Student: The target is a BON domain-containing protein from the Sinorhizobium/Ensifer group.

Target sequence: MFGLTFASHTTSQRYDIVGVMAVTTAIAYCENLTEIDISVTHERGVIYLDGVVPSITAWEEAQKVANEVTGSPIRNRLRVAS

Starting nanobody: QVQLVESGGGLVQAGGSLRLSCAASGYTSSIAIMGWFRQAPGKEREGVAAMNVHRGMTLYADSVKGRFTISRDKGKNTVYLQMDSLKPEDTATYYCAAFDGLKRIEDNEHWGQGTQVTVSS

Modelled complex:
């Protein structure tokens, strides 16, 4: 028995584009984040958030809304402005 | 329920063009993302292009950037995929998909029946 066909169960490629779009959309609907330029990208099944946010509350909200719309791991690299 | 109907597939020579259409009907008010996916025999279904239907943002797979264009007809619930410079490796069944806004995409997807695109060399 060979597990080579089970490589198809690593389906991150299916949701790469839609996952980024979903997270971007969720952030755009969040009033606390609408004026913040947050970059959403993907690499190897992980979604990355980059940019500068005005507070830890905004940092946490971005993480929360991203988690609500995708099962992909979120790497939150947003920086909180001082 | 949301119903998605694709059309426009067919047989075309390499280097040619096709335009796919996807008409959405039913309860579409919750749909925020529409996209095109493709699946060749024995392969996993993969995303090709997607757009946010409210903001107009678009994204493409690297393999189709510069050749494919997703667009939407304002006032109709129809999205299109313009496919130019087609290659034999673009041969696949193409599916339209729609996703609810603010819900987990893996659990809230709607799919069309698919349309065959065959690119001969």
């Amino acid at each position: 028995m060979f597990g080579l066909t089970f490589a198809s169960h690593t389906t991150s490629q299916r949701y790469d584009i839609v996952g980024v779009m979903a997270v971007t959309t969720a952030i755009a609907y969040c009033e606390n984040l609408t004026e913040i330029d947050i970059s959403v990208t993907h690499e190897r099944g992980v979604i990355y958030l980059d940019g500068v946010v005005p507070s830890i509350t905004a940092w946490e909200e971005a993480q929360k809304v991203a988690n609500e719309v995708t099962g992909s791991p979120i790497r939150n690299r947003l920086r909180v402005a001082s | 329920q949301v119903q998605l109907v694709e059309s426009g597939g067919g047989l075309v020579q390499a280097g040619g063009s096709l335009r796919l259409s996807c008409a959405a009907s039913g309860y579409t008010s919750s749909i925020a993302i529409m996209g095109w996916f493709r699946q060749a025999p024995g392969k996993e279904r993969e995303g090709v292009a997607a757009m946010n239907v409210h903001r107009g943002m678009t994204l493409y797979a690297d393999s189709v950037k510069g050749r494919f264009t997703i667009s939407r007809d304002k006032g109709k619930n129809t999205v299109y995929l313009q496919m130019d410079s087609l290659k034999p490796e673009d041969t696949a069944t193409y599916y339209c998909a729609a996703f609810d806004g603010l819900k987990r995409i893996e659990d809230n997807e709607h799919w069309g029946q698919g349309t065959q695109v065959t690119v001969s060399s």

Tutor: All structures and binding effects here are computed, not measured.

Student: Numbering sequentially along each chain, what do T to S at position 58 and L to G at position 102 do to the nanobody?

Tutor: Predicted binding is about the same, so neither is kept. Either residue at 58 only grazes target M21. Glycine removes L102's packing against target A26 and Y29, which appears dispensable.

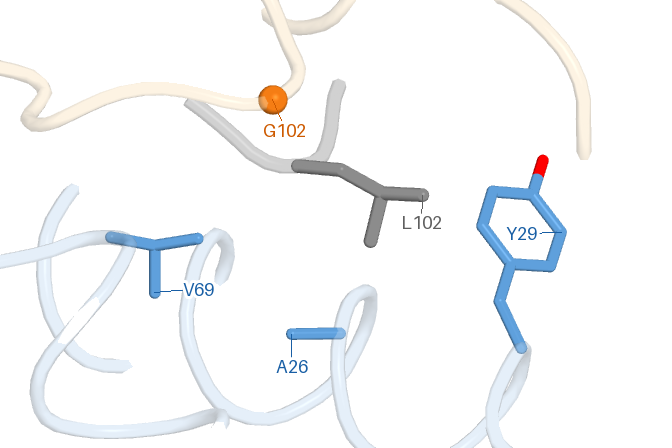
L to G at position 102 near target A26, Y29 and V69, with the old side chain gray, the new orange and the target blue. In every panel, a dashed line is a polar contact in that particular model; only those that persist from model to model count as bonds in the text.

Student: What about F to P at position 99?

Tutor: Computed binding goes down. F99, in CDR3, rests against target V18, whereas proline makes no lasting contact. Losing that hydrophobic cover probably matters.

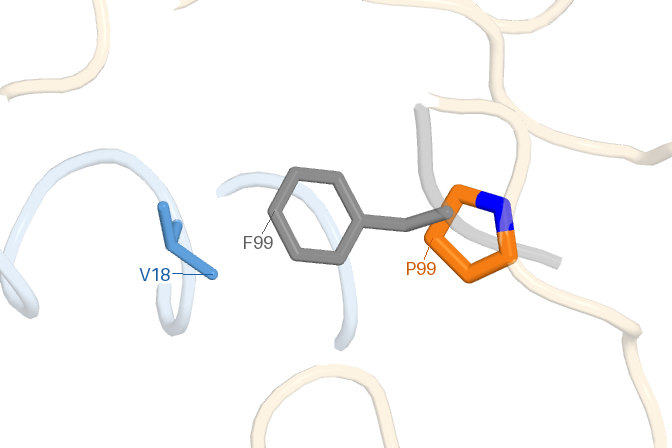
F to P at position 99, with target V18.

Student: And R to T at position 55, with L to G at position 102?

Tutor: Predicted binding is stronger, making this the best design so far. In CDR2, R55 lay against target A28, while threonine just brushes target Y29. Position 102 again loses its packing, and binder I33 and A50 gain contacts with target V18 and M21. The earlier neutral result with G102 points toward T55, though neither substitution appears alone.

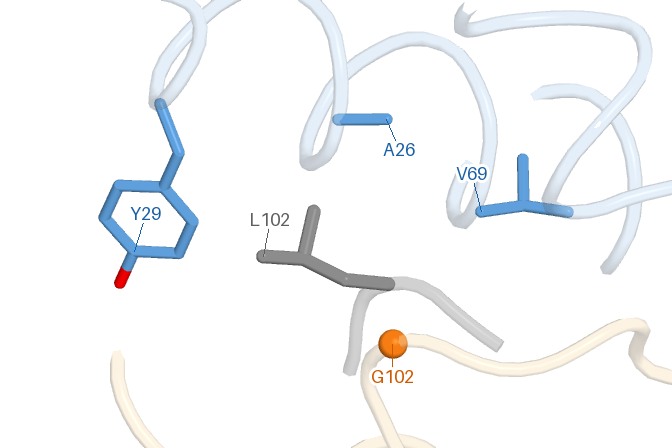
L to G at position 102, with target A26, Y29 and V69.

Student: How does G to L at position 101 fare?

Tutor: Computed binding goes up, and this becomes the best design so far. Glycine had no stable contact, but leucine reaches target Y29, plausibly burying hydrophobic surface. Framework G47 also gains a backbone hydrogen bond to target R14, although binder R104 loses one to target E68.

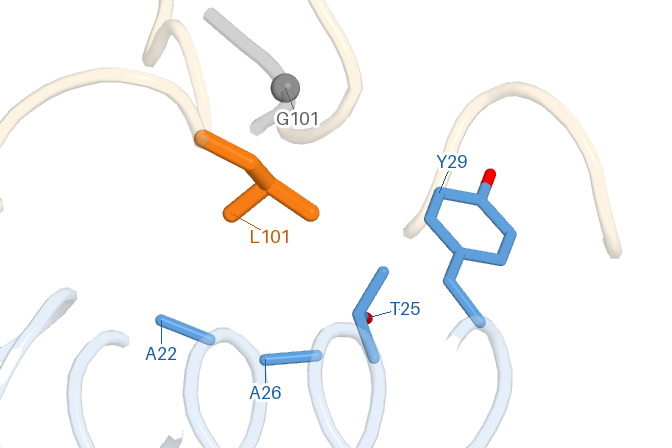
G to L at position 101, with target A22, T25, A26 and Y29.

Student: What happens with D to I at position 107?

Tutor: Predicted binding is much weaker. D107 had no persistent contact, and isoleucine only skims target S12, A22 and V69. G47's backbone bond disappears, as does binder I105's packing on target T70. A branched hydrophobic residue here may disturb CDR3's shape.

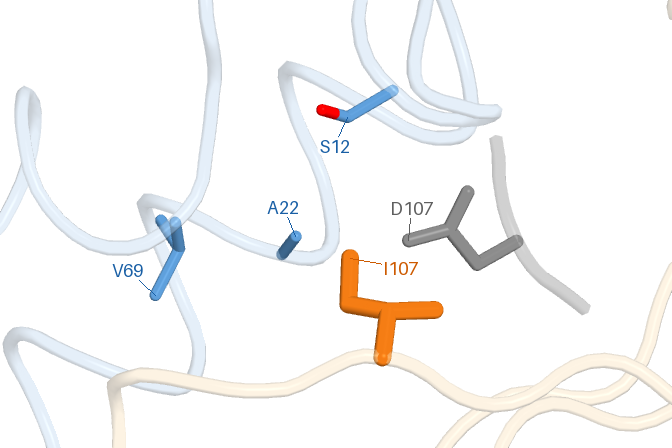
D to I at position 107, with the old binder laid onto the new pose, near target S12, A22 and V69.

Student: What of F to V at position 99 with R to H at position 104?

Tutor: Computed binding drops sharply, with no reliable pose to inspect. F99 covered target V18, while R104 lay against target V69 and hydrogen-bonded to the backbone of N67. Shorter side chains may fail at either site.

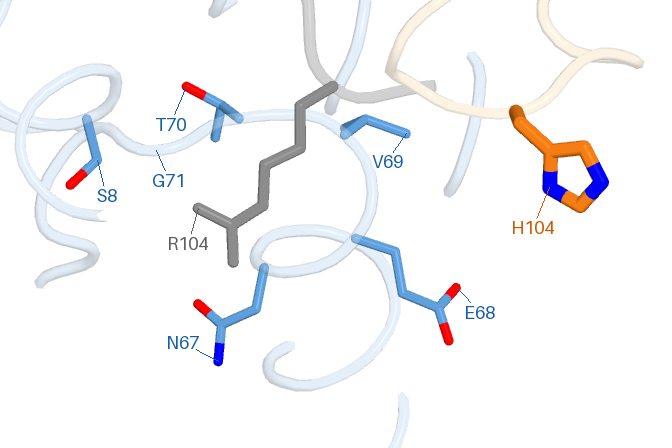
R to H at position 104, with the variant laid onto the earlier pose, near target N67, E68 and V69.

Student: And F to D at position 99?

Tutor: Predicted binding is far weaker, and the nanobody has no dependable placement. A charge is a poor partner for target V18. Together with the proline and valine designs, this suggests that position 99 needs a large hydrophobic side chain.

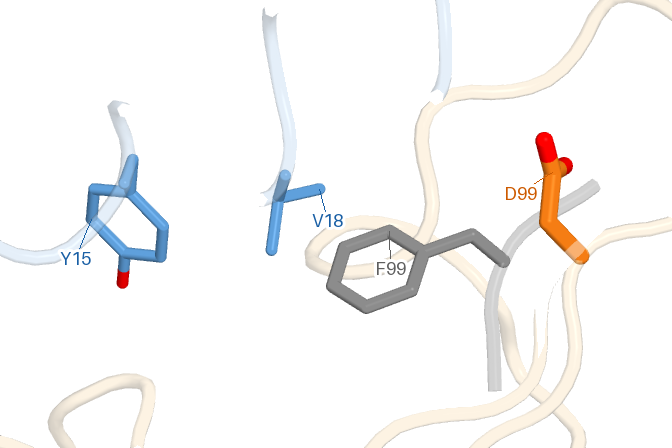
F to D at position 99, with target Y15 and V18.

Student: How about H to W at position 54 and I to Y at position 105?

Tutor: Computed binding goes down. Histidine barely reached target Y29, whereas tryptophan lies against it and T25, but binder L101 loses Y29. Tyrosine gives up I105's packing on target Y15 and V18, and its backbone bond moves from V69 to E68. That shift may outweigh the new contacts.

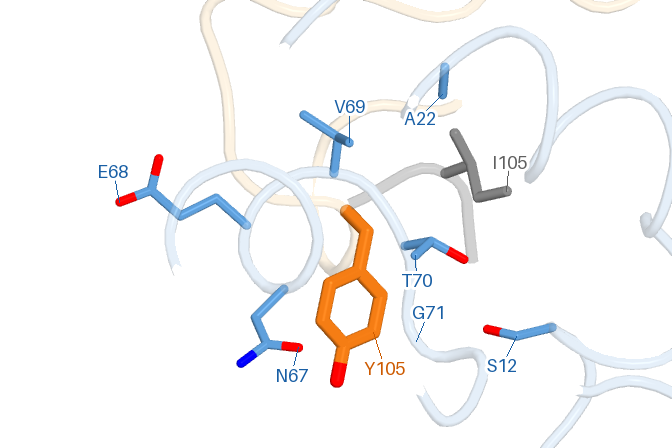
I to Y at position 105, with target E68, V69, T70 and G71.

Student: What does A to G at position 32 do?

Tutor: Predicted binding hardly changes, so it is not kept. Neither residue at this CDR1 position holds a target contact, and contacts elsewhere are traded with little net effect.

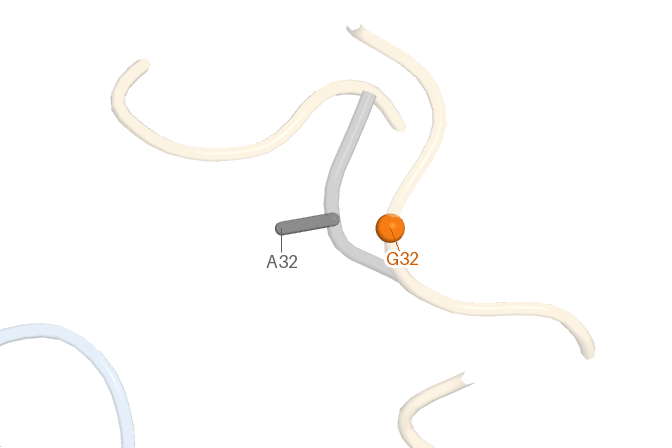
A to G at position 32, with no target residue close enough to draw.

Student: Suppose that is combined with S to Y at position 29 and E to G at position 109?

Tutor: Computed binding stays level, and none is carried forward. All three binder positions lack steady contacts before and after. Framework E44 and R45 gain contacts with target R14, without evident benefit.

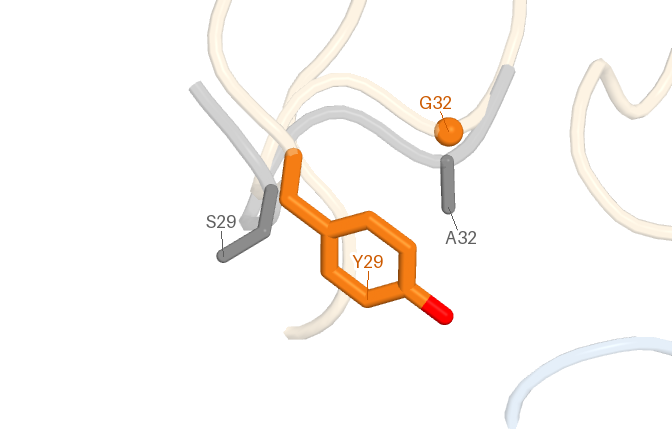
A to G at position 32 and S to Y at position 29, with no target residue close enough to draw.

Student: What about I to A at position 33 with L to F at position 101?

Tutor: Predicted binding is essentially unchanged, so I33 and L101 stay. Alanine gives up most of I33's packing on target M21 and A22. Phenylalanine leaves target Y29 to cover those residues, plus V18 and T25. The ring may compensate for the smaller alanine.

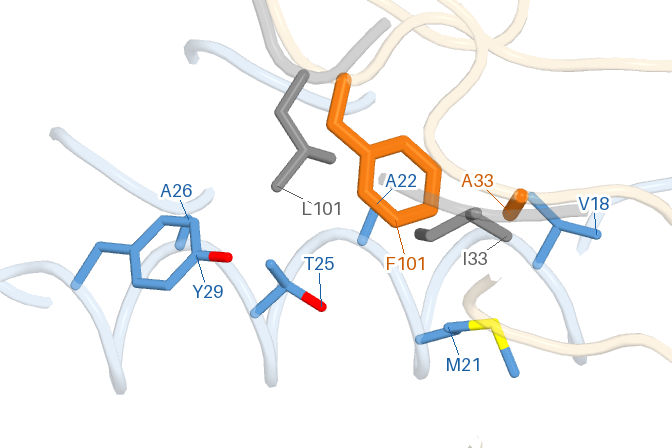
L to F at position 101 and I to A at position 33, with target V18, M21, A22 and T25.

Student: And D to P at position 100, D to E at position 107 and E to G at position 109?

Tutor: Computed binding goes up, giving a new best design so far. None of these positions contacts the target steadily before or after, so direct contacts don't explain it. Binder R104 regains its backbone bond to target E68, perhaps reflecting a better CDR3 shape, but no single substitution can be credited.

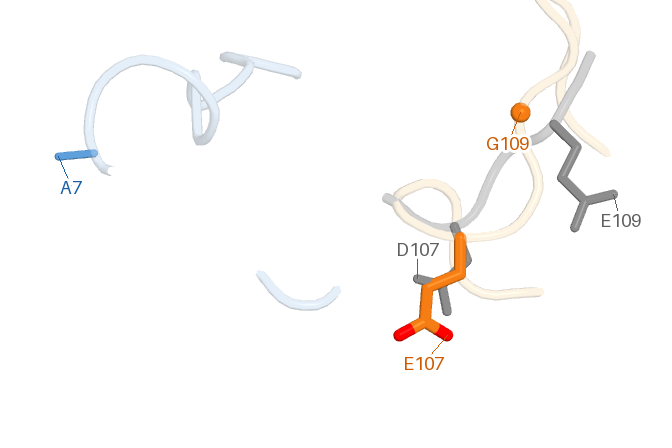
D to E at position 107 and E to G at position 109, with target A7.

Student: What follows from I to M at position 33, T to I at position 58 and R to E at position 104?

Tutor: Predicted binding is much weaker. Positions 33 and 58 keep their contacts, but glutamate loses R104's backbone bond to target E68 and most of its packing along V69 to G71. Repulsion from E68 is a plausible cause, though this design doesn't isolate it.

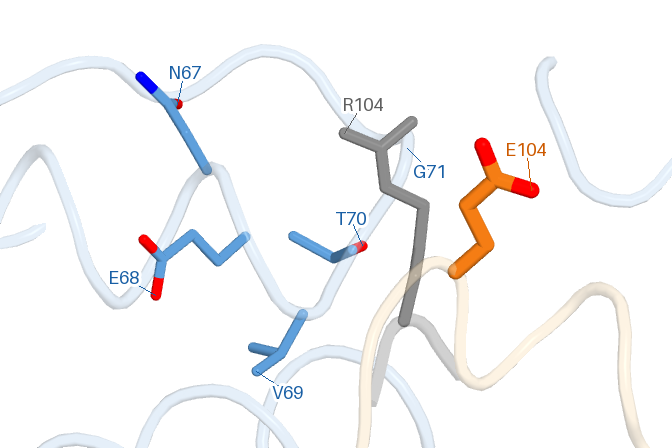
R to E at position 104, with target E68, V69, T70 and G71.

Student: How do N to T at position 52, G to Y at position 102 and E to G at position 106 fare?

Tutor: Computed binding falls steeply, leaving no trustworthy pose. N52 hydrogen-bonded to target T25, and E106 to target T70 and the backbone of G71. Those bonds may be lost, or tyrosine may crowd target E68 and V69, which G102 just touched.

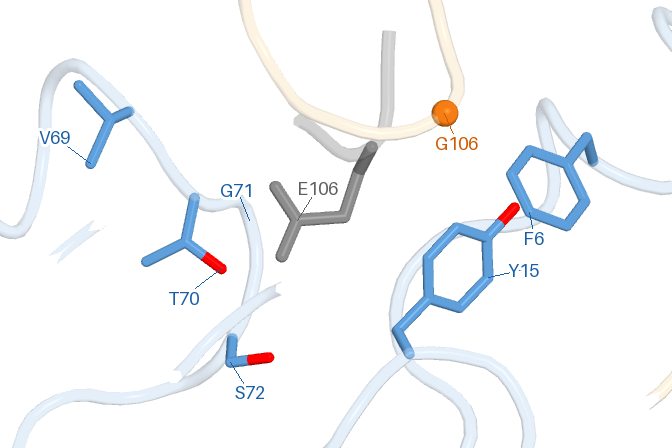
E to G at position 106, with target Y15, T70 and G71.

Student: What about I to M at position 33, L to Y at position 59 and E to K at position 106?

Tutor: Predicted binding is far weaker, again without a settled pose. I33 met target M21 and A22, and L59 fitted against target I17, V20 and M21. Tyrosine may be too bulky there, and lysine cannot accept hydrogen bonds as E106 does. Their effects can't be separated.

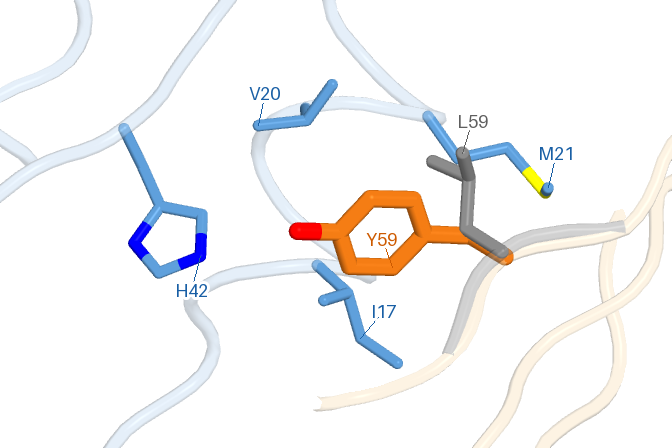
L to Y at position 59, with the variant laid onto the earlier pose, near target I17, V20 and M21.

Student: And I to Y at position 105 alone?

Tutor: Computed binding goes down. Tyrosine keeps the backbone bond to target V69, hydrogen-bonds to D16 and lies against V18, G19, A22 and T70. Yet it loses target Y15, as do binder F37 and F99. Both Y105 designs give up this position's contact with Y15, suggesting that isoleucine fits better.

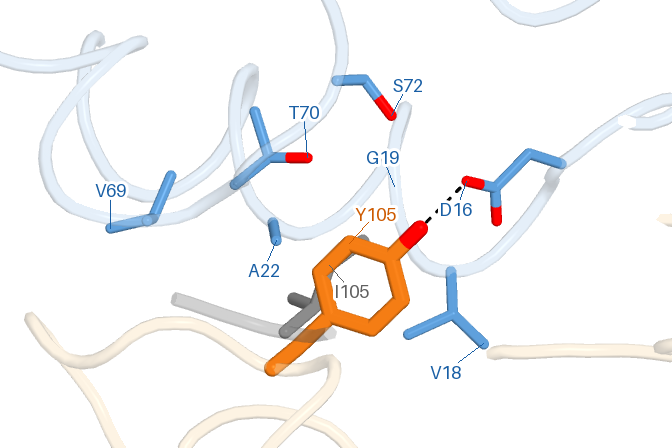
I to Y at position 105, with target D16, V18, G19, A22, V69 and T70.

Student: Which design is best overall?

Tutor: The one carrying T55, P100, L101, G102, E107 and G109. Its predicted binding is far stronger than the start's, with a confidently modelled interface.

Final sequence: QVQLVESGGGLVQAGGSLRLSCAASGYTSSIAIMGWFRQAPGKEREGVAAMNVHTGMTLYADSVKGRFTISRDKGKNTVYLQMDSLKPEDTATYYCAAFPLGKRIEENGHWGQGTQVTVSS

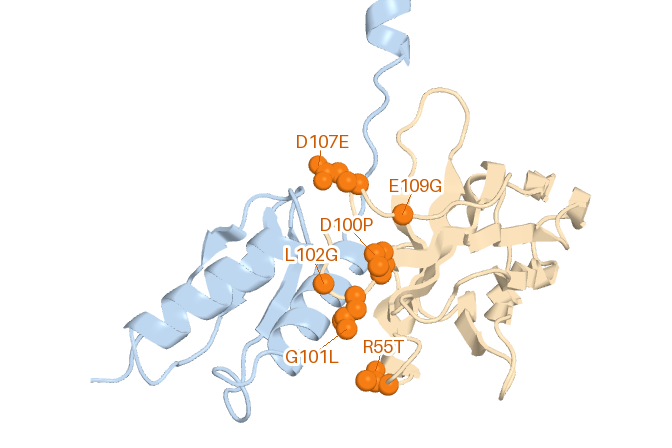
The final complex, with the target pale blue, the binder pale orange and side chains that differ from the start as orange spheres.

Student: So what does this target want from a binder?

Tutor: The predictions favor hydrophobic cover from target Y15 along the adjoining helix. Binder F37, F99 and I105 meet Y15 and V18, while I33, M57 and L59 surround M21 and L101 reaches Y29. The clearest single-substitution evidence supports a large hydrophobic residue at 99, leucine over glycine at 101, and isoleucine over tyrosine at 105.

They also favor keeping the polar contacts: binder N52 to target T25, R104 and I105 through their backbones to E68 and V69, E106 to T70 and G71, and framework E44, R45 and G47 to R14.

Avoid proline or aspartate at 99, tyrosine at 105 and isoleucine at 107, where acidic residues fare better. Replacing R104 or E106 also looks risky, although that evidence comes only from combined substitutions.